# Nanobody variants against a DUF1508 domain-containing protein

The target is a DUF1508 domain-containing protein from Bacteroidota.

Target sequence: MKKPTYTIIEHEDGFNLRLLNENDELILGSTNYTTFKECEKFLATLKVHMCFQTNFCRTKNAKGKFGFEIRTCWDDLIAISNQYETRNEREEAMLEAFDSNKKAVFIYGKHPIQKPISLMHCA

Starting nanobody, numbered sequentially along the chain: QVQLQESGGGLVQAGGSLRLSCAASAAVSSFNSVGWYRQAPGKERAAAAAALSDGTTLAADSVKGRFTISRDNAKNTVYLQMNSLKPEDTAVYYCAAALKPFSSELYWGQGTQVTVSS

Folding the sequences together gives this model.
């Protein structure tokens, strides 16, 4: 049975953790770490903070899209969600993040999958 | 309103063990999540360990393998078993609980001091 995954992605500015759902779609990404080892060590800390729902902070960006952030009790940002078109989609994503965090396994270097293009587009 | 009361803190030598207790005024089985935060001198309060309603437990990297969280629903109590204690574990330990996902406040205890001497 396919499970949600935590992965570490290397990019130009360092490394971050990403949580992917059972369909390999991005749920959230951590802040950046300079080294892989720092990023890897942070995974357990992120997972524990995500056990407390008051650490999930709802957001709305300048384009009016909905998201959420994971913050410590002192308002330090530790992860940022994907962006969603509606409040309901964001609320569903917050539940998905909470449940996926519990089940997720670690797989190095796994990249998220974009959602399929609609059938009308493909026709 | 949920009330949480910690106990079991104190002074202990490095390598020693302590068991913290958190007695709750509401059924512990009704908590969506419950756990322990700690605040070391000069540092911010950080989540150390958590237990979820489905029995899942998680611990931060710095305490993994040494701290074990558990619940006793019959006693409405949450425990933190702390083994192989180190001086850097010196902190005020706070019990914290959330009753529902994403809908309410995190309830806090008053804290209990743990001091680990070398």
């Amino acid at each position: 049975m396919k499970k949600p995954t935590y992965t570490i992605i290397e990019h130009e500015d360092g490394f971050n953790l990403r949580l992917l759902n059972e369909n390999d779609e991005l749920i959230l990404g951590s802040t950046n770490y300079t080294t892989f080892k720092e990023c890897e060590k942070f995974l357990a800390t992120l997972k524990v903070h995500m056990c407390f729902q008051t650490n999930f902070c709802r957001t709305k960006n300048a384009k009016g899209k909905f998201g959420f952030e994971i913050r410590t009790c002192w308002d330090d940002l530790i992860a940022i969600s994907n962006q969603y078109e509606t409040r309901n989609e964001r609320e569903e994503a917050m539940l998905e993040a909470f449940d996926s965090n519990k089940k997720a396994v670690f797989i190095y270097g796994k990249h998220p999958i974009q959602k399929p293009i609609s059938l009308m587009h493909c026709a | 309103q949920v009330q949480l009361q910690e106990s079991g803190g104190g002074l202990v030598q490095a390598g020693g063990s302590l068991r913290l207790s958190c007695a709750a005024s509401a059924a512990v089985s009704s908590f969506n999540s419950v756990g322990w935060y700690r605040q070391a001198p000069g540092k911010e309060r950080a989540a150390a360990a958590a237990a979820l309603s489905d029995g899942t437990t998680l611990a931060a990297d710095s305490v993994k393998g040494r701290f074990t969280i558990s619940r006793d629903n019959a006693k409405n109590t949450v425990y933190l078993q702390m083994n192989s204690l180190k001086p850097e574990d010196t902190a005020v330990y706070y019990c914290a609980a959330a009753l529902k996902p994403f809908s309410s406040e995190l309830y806090w205890g008053q804290g209990t001091q743990v001091t680990v001497s070398s």

Structures and outcomes alike are computed, so each verdict reflects a modelled interface rather than an experiment.

## 1. Positions 35, 102 and 106

Changing the starting binder's glycine 35 to phenylalanine, phenylalanine 102 to leucine and leucine 106 to tryptophan is predicted to impair binding. Originally, Phe102 in CDR3 packs against target Gln53, Phe56, Met94, Leu95 and Phe98, while Leu106 rests on target Thr54 and Gly35 grazes target Phe52. Leucine may fill the ring's largely hydrophobic site less well, but the variant has no reliable pose and the substitutions cannot be separated. The starting design remains the reference.

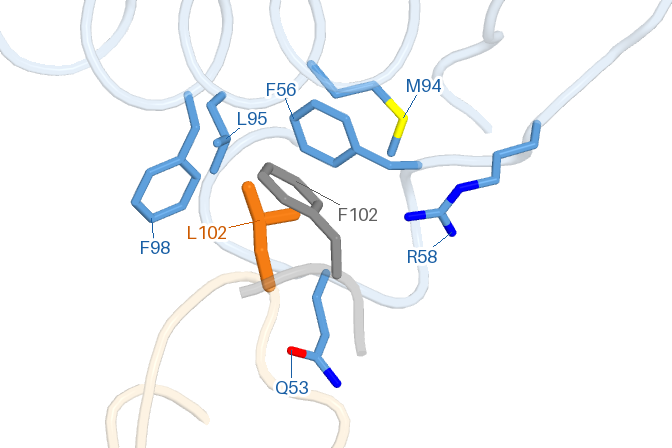
Phenylalanine 102 to leucine near target Phe56, Met94, Leu95 and Phe98, with the old side chain gray, the new one orange and target residues blue. Throughout, dashed lines are the polar contacts of just the one model drawn; the text counts only contacts that most of the models share.

## 2. Position 100

Lysine 100 to glycine, in CDR3, is predicted to improve binding. The lysine only brushes target Gln53, whereas the glycine backbone hydrogen-bonds to it, although binder Trp108 loses its contact with target Cys73. Removing a long side chain that contributes little may let the loop settle more comfortably. This variant becomes the reference.

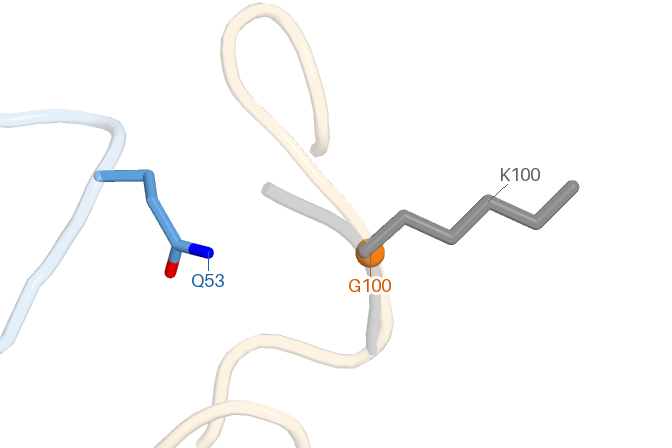
Lysine 100 to glycine beside target Gln53.

## 3. Positions 52, 99 and 103

Together, leucine 52 to methionine, leucine 99 to alanine and serine 103 to glutamine improve predicted binding. In CDR2, Met52 keeps the leucine's contacts with target Cys51 and Lys102 and also reaches Phe98, as leucine did in the starting design. Neither residue at binder position 99 makes a steady contact.

In CDR3, Ser103 hydrogen-bonds to target Arg58. Its replacement, Gln103, pairs backbone to backbone with target Gln53 and Phe56, packs against Cys57 and bonds to the Arg58 backbone. Target Gln53 also trades a hydrogen bond with binder Ser33 for one with Asn32, and the binder's Ser104 backbone gains a bond to target Thr54. This suggests a loop better aligned with the target's strand, though no single substitution can take the credit. All three carry forward.

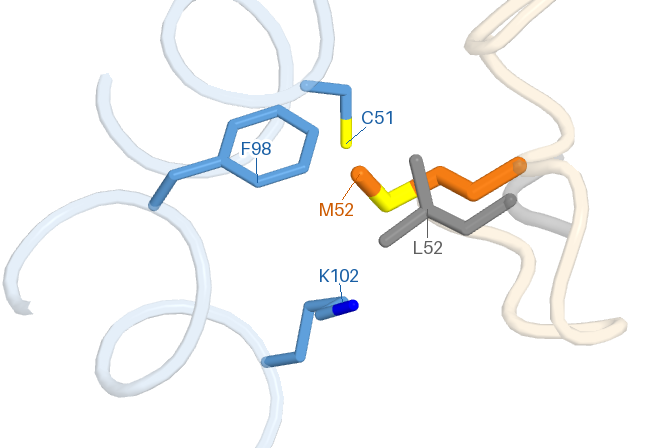
Leucine 52 to methionine among target Cys51, Phe98 and Lys102.

## 4. Position 32

Asparagine 32 to aspartate, in CDR1, is predicted to impair binding severely. The reference's Asn32 hydrogen-bonds to target Gln53, and the variant cannot be placed with confidence. Aspartate has nearly the same shape but is charged and lacks the amide's hydrogen-bond donor, so this spot probably favors a neutral donor. Asn32 stays.

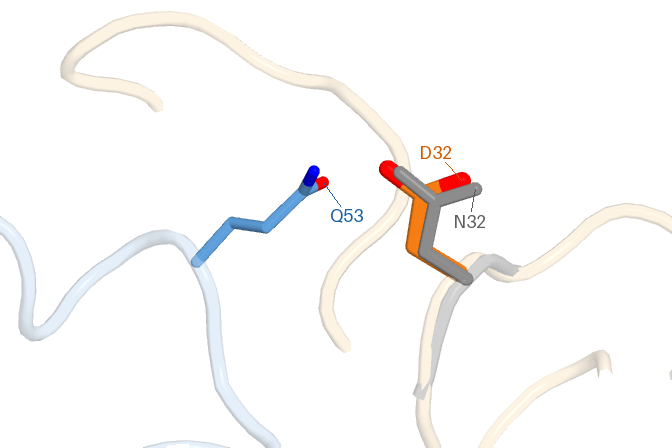
Asparagine 32 to aspartate near target Gln53, overlaid on the reference pose.

## 5. Position 106

With leucine 106 to isoleucine alone, predicted binding falls sharply. Leu106 in CDR3 lies against target Phe52 and Thr54, while the variant yields no trustworthy pose. Isoleucine branches closer to the backbone, which might sit awkwardly among this reference's particular neighbors, but the contacts do not explain so large an effect. The reference is unchanged.

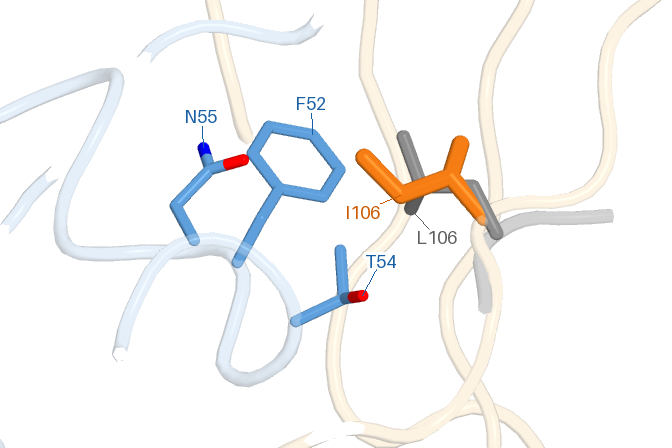
Leucine 106 to isoleucine beside target Phe52, Thr54 and Asn55.

## 6. Positions 54, 59 and 106

This variant combines aspartate 54 to asparagine, alanine 59 to glycine and leucine 106 to phenylalanine, and is predicted to impair binding greatly. Asp54 in CDR2 forms a salt bridge with target Lys102, which a neutral amide cannot preserve. Binder Ala59 only skims target Ala44 and Val48, and a ring at 106 could crowd target Phe52 and Thr54. With the new pose uncertain, the cause stays open, and none of the three is kept.

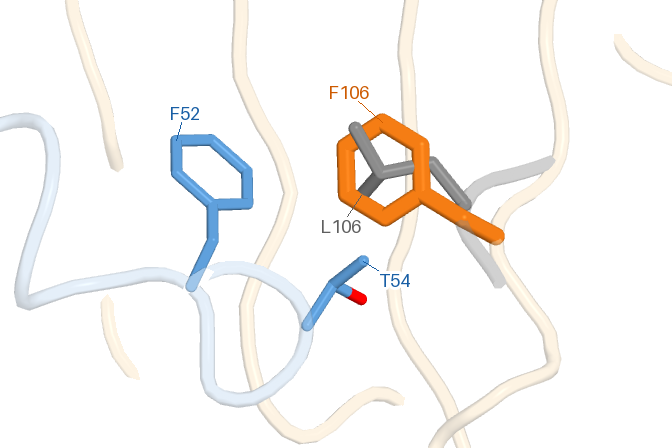
Leucine 106 to phenylalanine near target Phe52 and Thr54, overlaid on the reference pose.

## 7. Positions 52, 102 and 106

Methionine 52 to valine, phenylalanine 102 to methionine and leucine 106 to tryptophan are jointly predicted to impair binding. The nanobody adopts a different pose: Val52 meets target Thr45, Met102 meets target Glu40 and Phe106, and Trp106 meets target Lys47 and Val48. All three positions leave their former partners, including target Phe98 and Phe52, which suggests that the earlier side chains together help set the orientation. The reference stands.

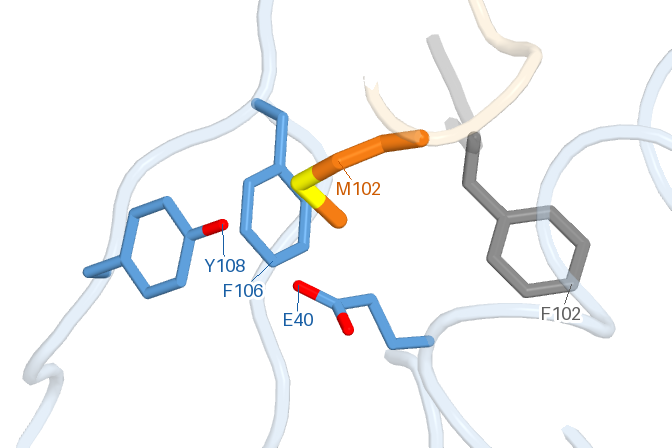
Phenylalanine 102 to methionine near target Glu40, Phe106 and Tyr108, with the old binder laid onto the new pose.

## 8. Position 102

On its own, phenylalanine 102 to glutamine causes a large loss of predicted binding. The reference's ring sits among target Phe56, Met94, Leu95 and Phe98, with its backbone bonded to target Arg58, and no convincing complex emerges after the substitution. A polar amide is presumably a poor match for that hydrophobic surface. This isolated change points to Phe102 as an anchor, and it is retained.

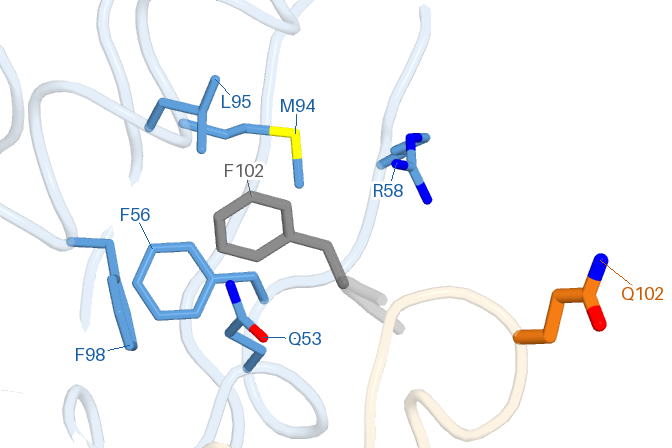
Phenylalanine 102 to glutamine on the reference pose, near target Phe56, Arg58, Met94, Leu95 and Phe98.

## 9. Positions 33, 35 and 100

Changing serine 33 to tyrosine, glycine 35 to aspartate and glycine 100 to aspartate is predicted to impair binding strongly. Ser33 in CDR1 bonds to the backbone of target Cys51 and touches Phe52, while the two glycines lie at the margins of target Phe52 and Gln53. The variant's placement is unresolved, but a bulky ring and two carboxylates plausibly fit badly where small, neutral residues sat. The set is dropped.

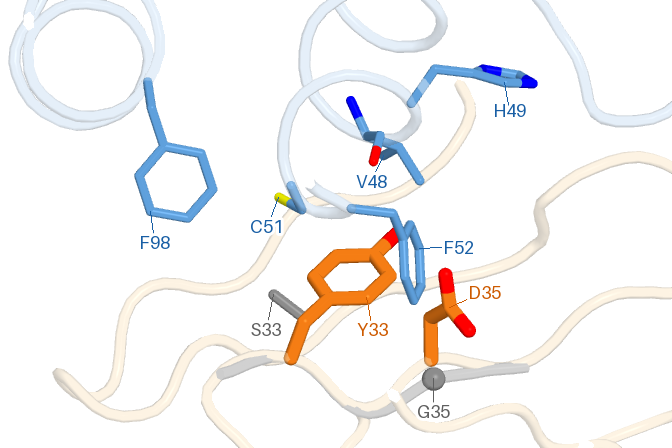
Serine 33 to tyrosine and glycine 35 to aspartate on the reference pose, near target Val48, His49, Cys51 and Phe52.

## 10. Positions 58, 104 and 106

Changing leucine 58 to histidine, serine 104 to glycine and leucine 106 to isoleucine is predicted to improve binding greatly. His58 in CDR2 keeps the leucine's packing against target Lys47 and Cys51, adds Val48 and hydrogen-bonds to the target's Asn101 backbone, a double role that suits a flat, polar ring. Gly104 preserves the backbone bond to target Thr54, and binder Glu105 gains another. Ile106 adds target Cys73 to the existing contacts with Phe52 and Thr54.

The same isoleucine fares badly alone in variant 5, so its effect depends on context. Perhaps a flexible Gly104 lets the loop accommodate it, though nothing isolates that pairing. All three enter the new reference.

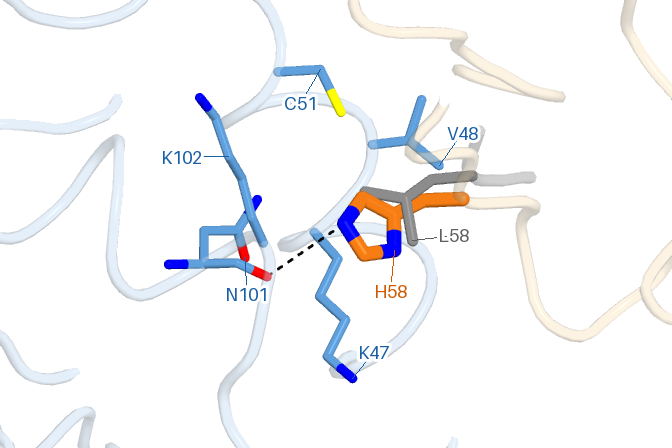
Leucine 58 to histidine among target Lys47, Val48, Cys51 and Asn101.

## 11. Positions 101, 102 and 104

With proline 101 to arginine, phenylalanine 102 to asparagine and glycine 104 to histidine, predicted binding drops steeply. Pro101 makes only glancing contact with target Gln53 and Thr54, but may shape the loop that presents Phe102 and Gly104. There is no dependable new pose to inspect. Replacing the aromatic anchor with an amide echoes variant 8 and could be enough to explain the loss, so the reference holds.

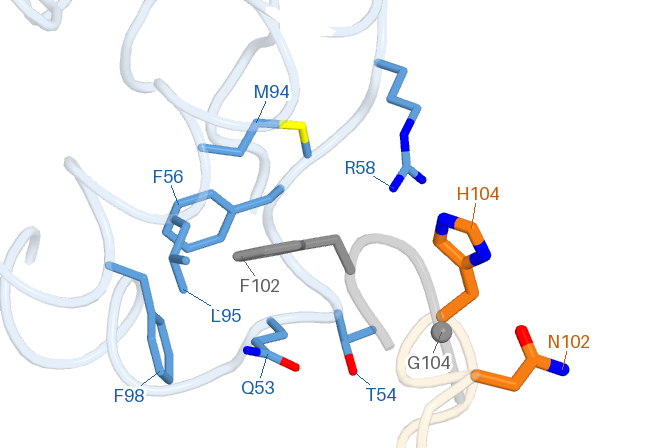
Phenylalanine 102 to asparagine and glycine 104 to histidine on the reference pose, near target Thr54, Phe56 and Phe98.

## 12. Positions 100, 102 and 104

Glycine 100 to aspartate, phenylalanine 102 to tyrosine and glycine 104 to methionine are together predicted to impair binding severely. The two glycines lie beside target Gln53 and Thr54, where added side chains could restrict the loop. Tyrosine keeps the ring but would bring a hydroxyl to the hydrophobic site. Both explanations are tentative because the variant docks without confidence, and nothing carries forward.

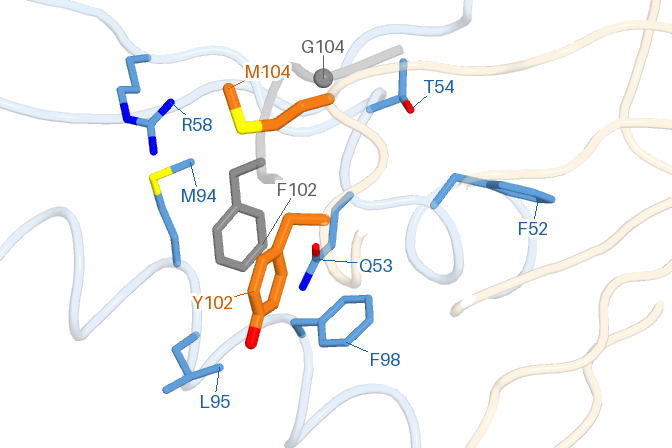
Phenylalanine 102 to tyrosine and glycine 104 to methionine on the reference pose, near target Thr54, Met94, Leu95 and Phe98.

## 13. Positions 52, 99 and 100

Combining methionine 52 to glutamate, alanine 99 to leucine and glycine 100 to alanine leaves predicted binding much weaker. Met52 lies against target Cys51, Phe98 and Lys102, and a carboxylate may suit that mostly nonpolar patch poorly despite the lysine. The other substitutions add bulk at CDR3 positions with little direct contact. No credible pose distinguishes these effects, and the variant is set aside.

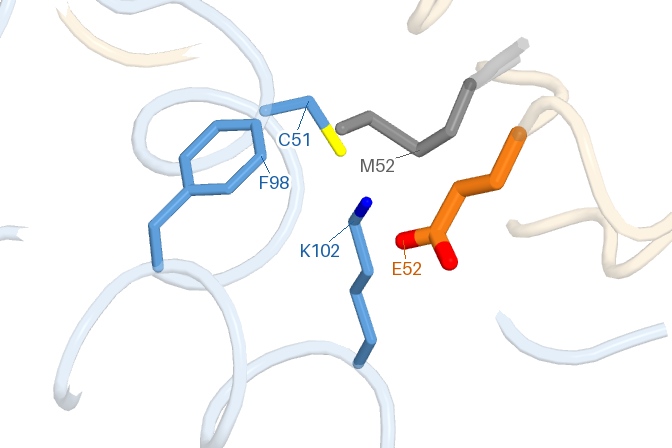
Methionine 52 to glutamate among target Cys51, Phe98 and Lys102.

## 14. Positions 56, 58 and 103

Threonine 56 to asparagine, histidine 58 to tyrosine and glutamine 103 to serine are predicted, as a set, to impair binding greatly. In the reference, Thr56 leans on target Lys102, His58 bonds to target Asn101, and Gln103 runs along the target's strand. Tyrosine may be too long to reproduce the histidine's bond, and serine may weaken the strand pairing, but the new geometry is too uncertain to tell. The reference is kept.

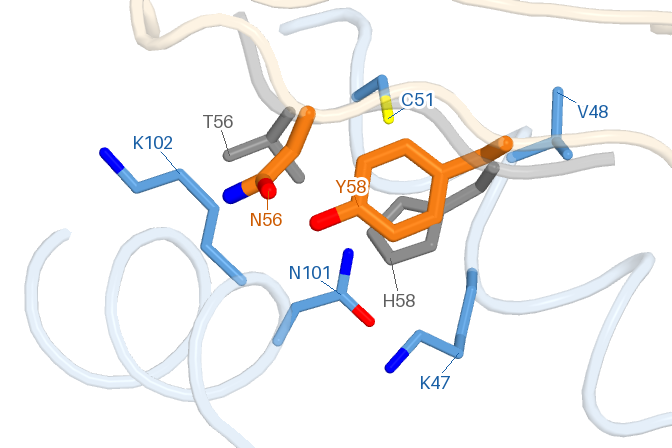
Histidine 58 to tyrosine and threonine 56 to asparagine near target Lys47, Cys51, Asn101 and Lys102.

## 15. Positions 54, 101 and 104

After aspartate 54 to leucine, proline 101 to lysine and glycine 104 to arginine, predicted binding is far poorer. Leucine cannot form the salt bridge to target Lys102, and two long, positive side chains enter the loop that follows target Gln53 and Thr54. Crowding or repulsion from target Arg58 might contribute, though the model finds no secure placement. These substitutions are discarded.

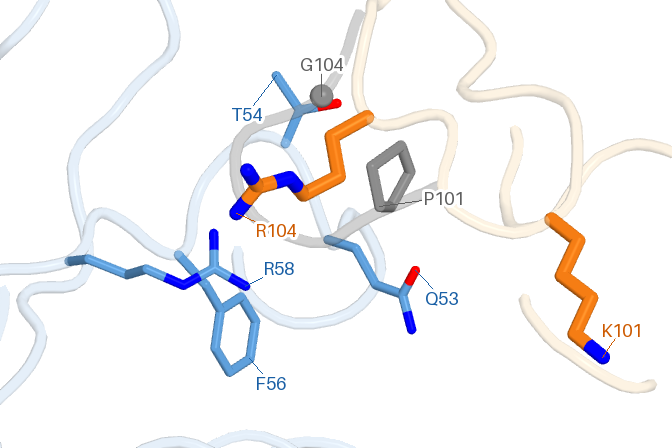
Glycine 104 to arginine and proline 101 to lysine on the reference pose, near target Gln53, Thr54, Phe56 and Arg58.

## The final design

The best design is variant 10, which differs from the start at Met52, His58, Ala99, Gly100, Gln103, Gly104 and Ile106. It is predicted to bind far better than the starting nanobody, with moderate confidence in the modelled interface.

Final sequence: QVQLQESGGGLVQAGGSLRLSCAASAAVSSFNSVGWYRQAPGKERAAAAAAMSDGTTHAADSVKGRFTISRDNAKNTVYLQMNSLKPEDTAVYYCAAAAGPFQGEIYWGQGTQVTVSS

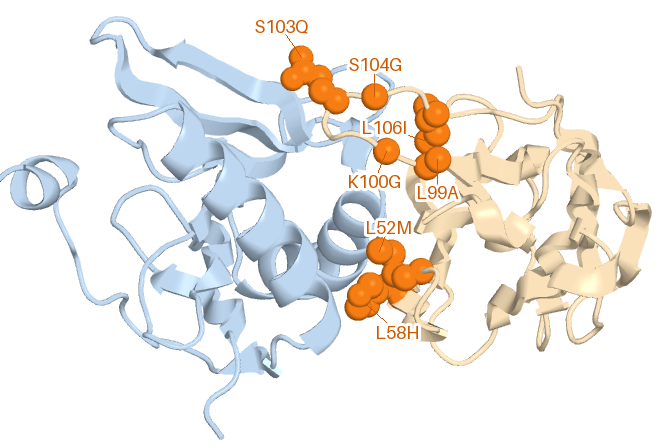
The final complex, with the target pale blue, the binder pale orange and side chains that differ from the start as orange spheres.

## What this target wants from a binder

The predictions favor a CDR3 that places Phe102 against target Phe56, Met94, Leu95 and Phe98, then uses the backbone of residues 102 to 105 to bond to target Gln53, Thr54, Phe56 and Arg58. Glycine is favored over lysine at binder position 100, while Ala99, Gln103 and Gly104 have support only in combinations. Position 106 suits an aliphatic side chain against target Phe52 and Thr54, with leucine or isoleucine preferred according to the surrounding sequence.

In CDR1, the models favor neutral Asn32 beside target Gln53 and retain small Ser33 at the target's Cys51 backbone. In CDR2, they favor hydrophobic Met52 against target Phe98, acidic Asp54 opposite target Lys102, and His58 for both packing and hydrogen bonding, although these were changed only in groups. Framework Tyr37, Arg45 and Trp108 cover target Phe52, Trp74 and Cys73 but were never varied.

The clearest things to avoid are a polar amide at binder position 102 and a negative charge at 32. Less directly, the predictions discourage adding bulk or charge at the small residues of CDR1 and CDR3, or giving up the salt bridge to target Lys102.